User: The target is a DUF4258 domain-containing protein from the Terrabacteria group: MSEGPDYAELRRIFEAKQYVLTAHASSRAIERDIDDFEIEEAVLAGSVIEDYPDDKYSPSCLILGRTRRGRILHVHLCYPPTVKVITVYEPSPDEWESDLKTRKS

The starting nanobody, numbered sequentially along its chain, is: QVQLAETGGGLVQPGGARTLSCAASESISSLFIMGWYRQAPGKPRELVAEILSNGIKEYGDSLKGRFTISRDNAANTVNLQMNNLAPEDTALYYCNAFRLTEYGEPQYWGQGTQVTVSS

Backbone model:
């Protein structure tokens, strides 16, 4: 049984543009000047770096990806029944090791 | 129906430190996102810090690593440690919480606690 959302399914859903941004994610994206195509690029070219199979609403995961212009994003999203983007940000070296995948203690 | 109550505000000298606490009427472990916003006179409300149920922390751009958010499950609070305070940090600080449901994103706000930084 998958512990978090199935990434192959997530990729298919993103390619079809069948995801939604939560109101929270939309606000953070606007504040950070991250547009929808950057989120798509990061998810489609990225990899799951953390899984949260027991998250409060539905299974969720954290994806690290690089946009075509080289911007590095973390995208937090949940699935099922709908792929919802919960938040998006550029990972901070204050919170993440230099690989941007490992949390600092 | 979640009630949020802020404490810890007050007058502080420049360069000083202060911890704000937000108590919730429900277990904070049941809230998906909790955080702090602030509003200075004549300015829009802005994100200060938030912490998600999975431990992801996000900070507002203007804070430059001076603020730290944490959950205290034993006290049932979400805390904001503020260091090296400056006059531009003077604001009304609000606790905020989100739920995520299949039908929406209910949001809850406290009444705010004032932090004033003066010489």
């Amino acid at each position: 049984m998958s512990e978090g959302p199935d990434y192959a399914e997530l990729r298919r859903i993103f390619e079809a543009k069948q995801y939604v941004l939560t109101a929270h994610a939309s606000s953070r994206a606007i504040e950070r000047d991250i547009d929808d195509f950057e989120i798509e690029e990061a998810v489609l070219a990225g990899s799951v770096i953390e899984d949260y199979p027991d998250d409060k609403y539905s299974p969720s995961c954290l994806i690290l990806g690089r946009t075509r212009r080289g911007r590095i994003l973390h995208v937090h999203l949940c699935y099922p029944p709908t792929v919802k983007v919960i938040t998006v940000y550029e990972p901070s070296p204050d919170e993440w090791e230099s690989d941007l995948k490992t949390r600092k203690s | 129906q979640v009630q949020l109550a802020e404490t810890g505000g007050g007058l502080v000298q420049p360069g000083g430190a202060r911890t704000l606490s937000c108590a919730a009427s429900e277990s904070i472990s049941s809230l998906f996102i909790m955080g702090w916003y602030r509003q200075a006179p004549g300015k829009p409300r802005e994100l200060v810090a938030e912490i998600l149920s999975n431990g992801i922390k996000e900070y507002g751009d203007s804070l430059k690593g001076r603020f730290t958010i944490s959950r205290d499950n034993a006290a049932n609070t979400v805390n904001l440690q503020m260091n090296n305070l400056a006059p531009e940090d003077t604001a009304l600080y609000y606790c905020n919480a989100f739920r995520l449901t299949e039908y929406g994103e209910p949001q809850y706000w406290g009444q705010g606690t004032q932090v004033t930084v003066s010489s």

Where do they meet?

Reply: The binder's CDR2 lies against target strand residues Tyr52, Leu62, His76 and Tyr89. CDR1 reaches the target loop at Asp55 and Lys56, while CDR2, CDR3 and the framework share contacts with the target's helical His24, Arg28 and Arg32. All structures and binding changes here are computational predictions, not observations.

User: What do the binder mutations Ser53Ile, Asn54His, Ile56Leu and Glu58Asp do?

Reply: The modelled interface improves, and this variant becomes the baseline. His54 takes over from Ser53 in hydrogen bonding to target Asp55. Leu56 keeps target Leu62 but trades His76 and Tyr89 for Trp96, and the shorter Asp58 retains the salt bridge to target Arg32. No single mutation can be credited.

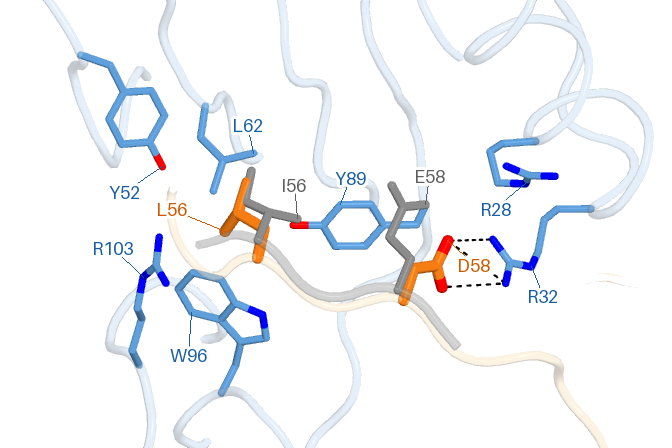
Ile56Leu and Glu58Asp near target Arg32, Leu62 and Trp96, with old side chains gray, new ones orange and target residues blue. These views use one predicted model apiece and draw its polar contacts as dashes; a bond that most other predictions lack is treated as absent in the text.

User: What about Lys57Ala with Phe98Asn?

Reply: That ranks far worse. Both smaller side chains nearly lose their target partners, Glu95 for position 57 and His24 for position 98, so lost packing may be responsible.

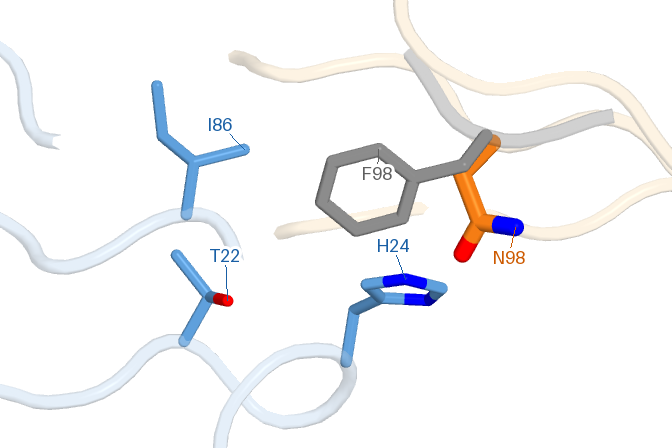
Phe98Asn with target Thr22, His24 and Ile86.

User: And Ile33Val with Asp58Ser?

Reply: It is a poorer predicted binder. Val33 still rests on target His24, but neutral Ser58 offers target Arg32 only a hydrogen bond. Binder Tyr59 and Asp61 also let go of that arginine, suggesting that the network around it matters.

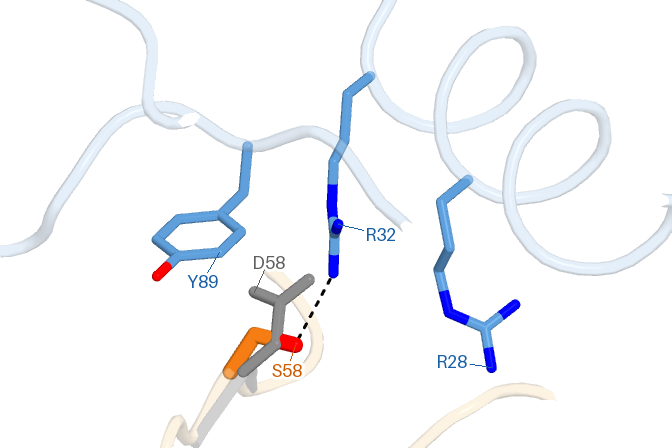
Asp58Ser with target Arg28, Arg32 and Tyr89.

User: How do Gly55Glu, Leu56Arg, Lys57Pro and Tyr59Arg fare?

Reply: The modelled interface deteriorates. Arg56 leaves the target's hydrophobic Leu62 and Trp96 for the backbone of Ser105, and Pro57 has no lasting contact. Arg59 pairs with target Glu95, apparently too little compensation, especially as binder Asp58 loses its salt bridge.

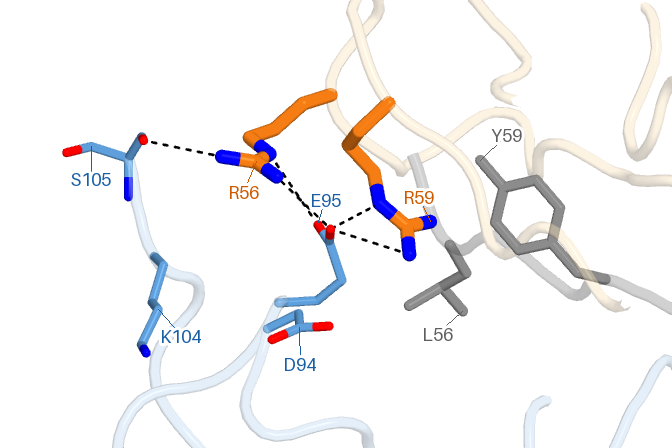
Leu56Arg and Tyr59Arg near target Glu95 and Ser105, with the old binder overlaid on the new pose.

User: What happens with Ile53Phe and Tyr59Glu?

Reply: They are predicted to diminish binding sharply. Position 53 only grazes the target either way. Glu59 loses the backbone hydrogen bond to target Arg32 and sits near target Glu95, where like charges probably repel.

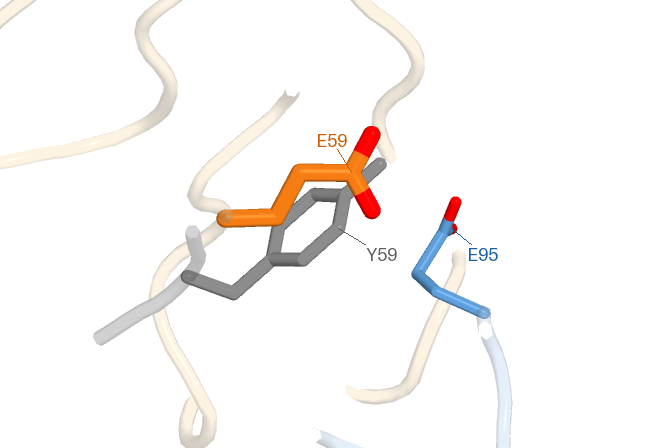
Tyr59Glu with target Glu95.

User: And Leu56Phe with Tyr59His?

Reply: This variant ranks worse. Phe56 reaches more of the target, including Tyr52, His76 and Tyr89, but leaves Trp96, while His59 drops its backbone bond to target Arg32. Broader contact need not mean a better fit.

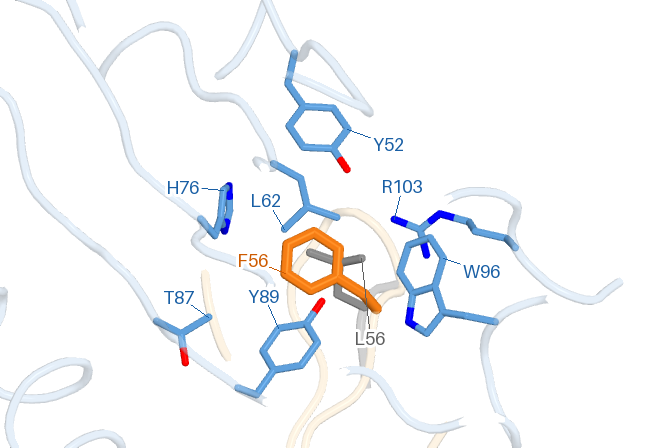
Leu56Phe among target Tyr52, Leu62, His76, Tyr89 and Trp96.

User: What of Leu52Phe, His54Arg, Lys57Gln and Phe98Arg?

Reply: The modelled interface deteriorates greatly. Phe52 spreads from target His76 onto His24, Ile86 and Thr87, and Arg98 stays on His24. Arg54 forms a salt bridge with target Asp55 but loses the backbone bond to Arg103, and Gln57 drifts from target Glu95. The contacts single out no cause.

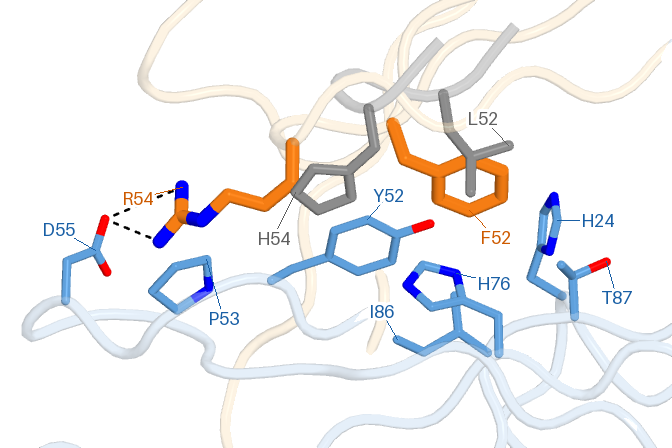
His54Arg and Leu52Phe near target His24, Asp55 and His76.

User: How about Glu50Leu with Leu52Asp?

Reply: The pair is predicted to be harmless but no help, so the baseline stays. Leu50 gives up a hydrogen bond to target His24 and a salt bridge to Arg28, and Asp52 hardly reaches target His76. Binder Lys57 gains a salt bridge to target Glu95, but the contacts do not fully explain this tolerance.

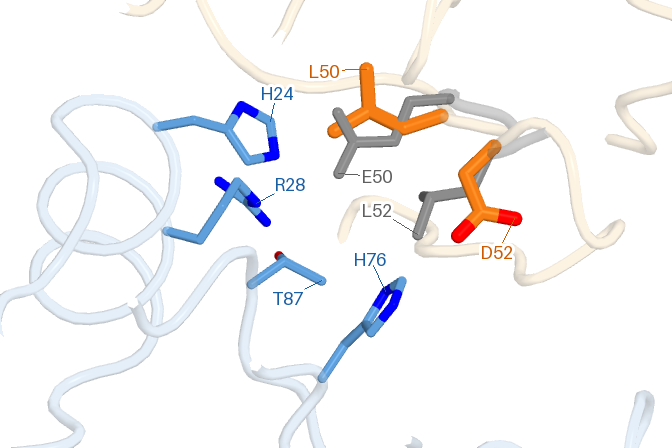
Glu50Leu and Leu52Asp near target His24, Arg28 and His76.

User: What do Ser30Asp and Phe32Tyr do in CDR1?

Reply: They give a better predicted binder, which becomes the baseline. Ser30 has no stable partner, whereas Asp30 forms a salt bridge with target Lys56. Tyr32 keeps packing against target Ile86, and its added hydroxyl allows hydrogen bonds to Asp55 and His76. Either mutation, or both, may contribute.

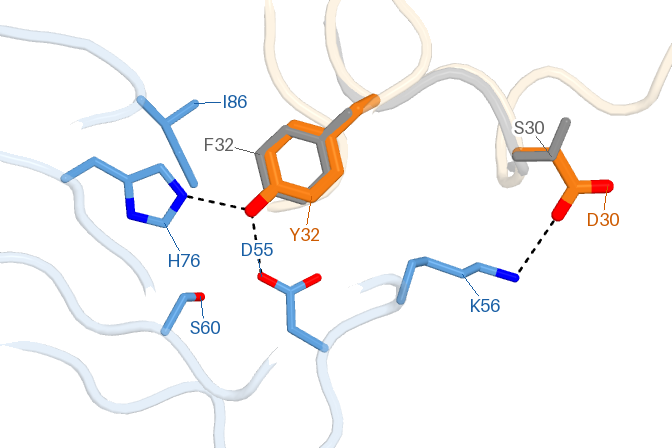
Phe32Tyr and Ser30Asp near target Asp55, Lys56 and His76.

User: And Leu56Ile with Lys57Ile?

Reply: The ranking is about the same, and neither is kept. Ile56 holds target Leu62 while exchanging His76 and Trp96 for Tyr89. Ile57 forfeits the salt bridge to target Glu95, which therefore looks dispensable.

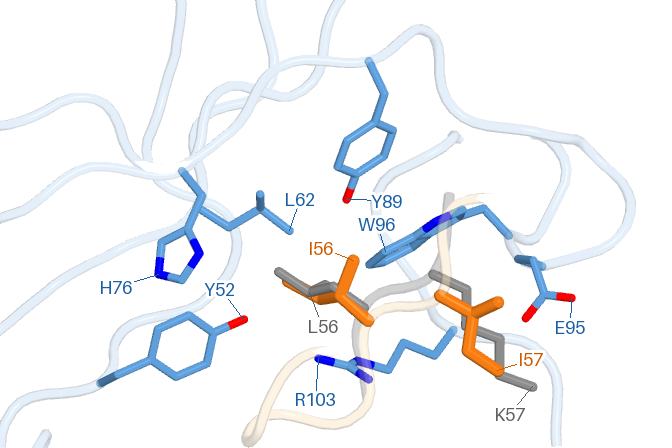
Leu56Ile and Lys57Ile near target Leu62, Tyr89 and Glu95.

User: What about Tyr32Phe, Leu56Phe, Asp58Ile and Tyr59Phe?

Reply: Together they are predicted to be harmful. Phe32 cannot hydrogen bond to target Asp55 or His76, and Ile58 cannot form the salt bridge to target Arg32. Phe56 again spreads out but leaves target Trp96, while Phe59 preserves the tyrosine's contacts. The lost polar pairings are plausible causes.

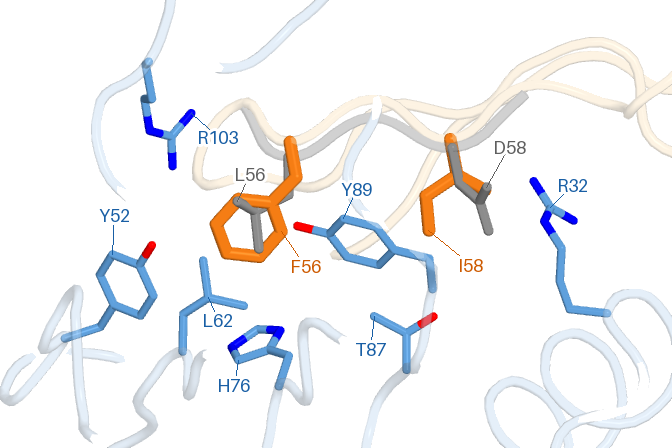
Leu56Phe and Asp58Ile near target Arg32, Leu62 and Tyr89.

User: How do Asp30Lys and Glu50Arg fare?

Reply: They rank far worse. Lys30 loses the salt bridge to target Lys56. Arg50 finds target Glu31 but brings positive charge beside Arg28. Since a variant with neutral Leu50 is tolerated, repulsion seems a likelier problem there than the missing glutamate.

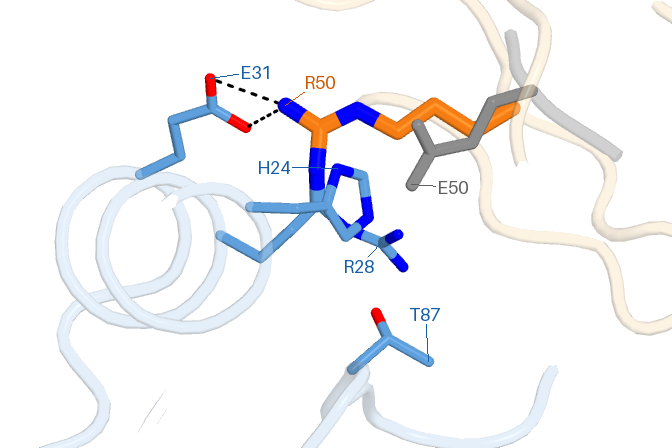
Glu50Arg with target His24, Arg28 and Glu31.

User: And Leu52Ile with His54Trp?

Reply: Predicted binding is essentially unchanged, so the baseline stands. Ile52 keeps target His76 and adds Thr87. Trp54 reproduces the histidine's contacts with target Tyr52, Asp55 and Arg103, perhaps because both are rings able to donate a hydrogen bond.

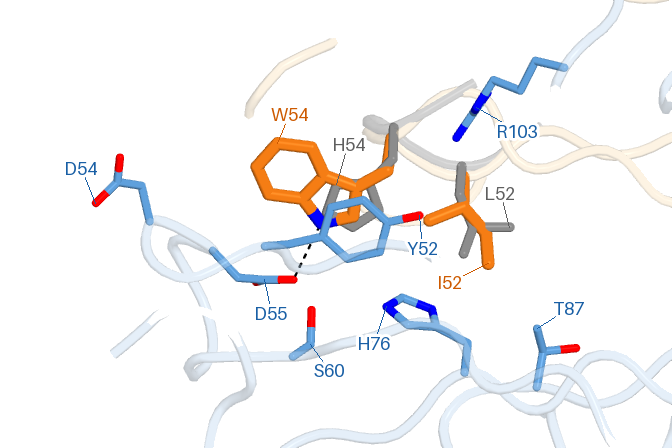
His54Trp and Leu52Ile near target Tyr52, Asp55 and His76.

User: What happens with Leu56Ala, Asp58Glu, Phe98Leu and Glu105Tyr?

Reply: The result is a much poorer predicted binder. Ala56 loses target Leu62, His76 and Trp96, probably leaving that patch underfilled. Glu58 keeps target Arg32 but not Tyr89. Leu98 still meets target His24, and Tyr105 adds target Lys84 alongside Thr22.

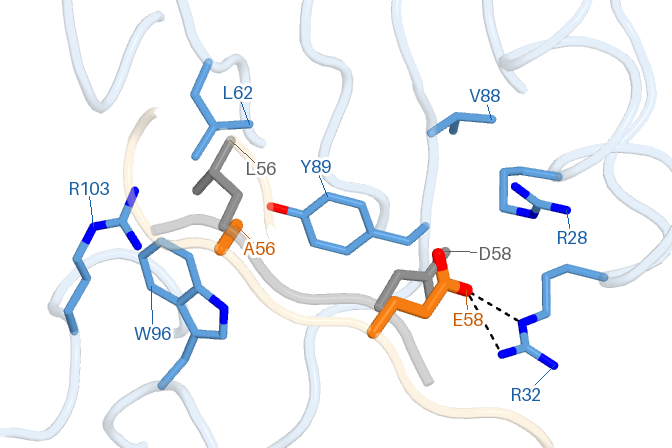
Leu56Ala and Asp58Glu near target Arg32, Leu62 and Trp96.

User: What about Lys57Ile with Phe98Gln?

Reply: They are predicted to boost binding and form the new baseline. Ile57 packs against target Glu95 without the lysine's salt bridge, and Gln98 replaces phenylalanine against target His24. Glutamine may keep contact where the shorter asparagine barely does, but the contacts do not explain the gain.

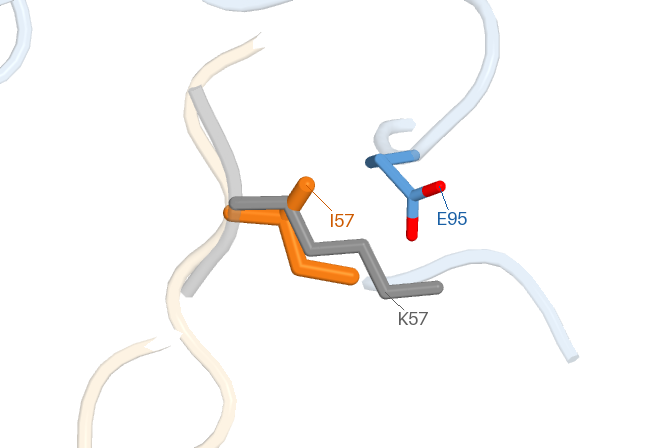
Lys57Ile with target Glu95.

User: And Tyr32Arg with His54Ile?

Reply: The modelled interface deteriorates sharply. Arg32 in the binder forms a salt bridge with target Asp55 but loses the tyrosine's packing on Tyr57 and His76. Ile54 cannot hydrogen bond to target Asp55 as histidine does. Polar rings seem to suit this patch better.

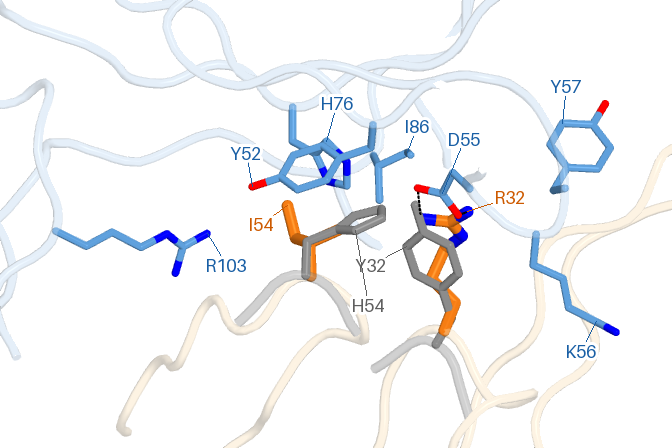
Tyr32Arg and His54Ile near target Asp55, Tyr57 and His76.

User: Which design is best overall, and what does the target want?

Reply: The best carries Ser30Asp, Phe32Tyr, Ser53Ile, Asn54His, Ile56Leu, Lys57Ile, Glu58Asp and Phe98Gln. It ranks far better than the start, with a confidently predicted interface: QVQLAETGGGLVQPGGARTLSCAASESISDLYIMGWYRQAPGKPRELVAEILIHGLIDYGDSLKGRFTISRDNAANTVNLQMNNLAPEDTALYYCNAQRLTEYGEPQYWGQGTQVTVSS

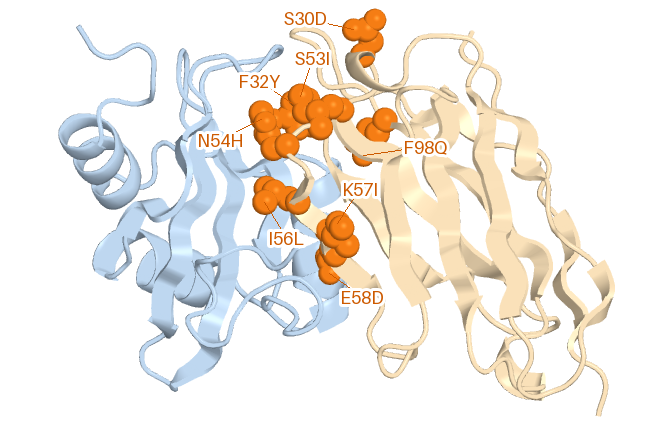
The final complex, with the target pale blue, the binder pale orange and side chains that differ from the start as orange spheres.

Although the mutations all come in groups, the predictions favor a consistent pattern. Aspartates at binder positions 30 and 58 complement target Lys56 and Arg32. Rings that donate hydrogen bonds, Tyr32 and His54 or Trp54, suit target Asp55. Position 56 prefers leucine or isoleucine against target Leu62. Binder Tyr59 holds target Arg32 through its backbone, while Ile57 and Gln98 work together against target Glu95 and His24.

The predictions argue against positive charge facing target Lys56 or Arg28, negative charge beside target Glu95, and alanine, arginine or phenylalanine at binder position 56.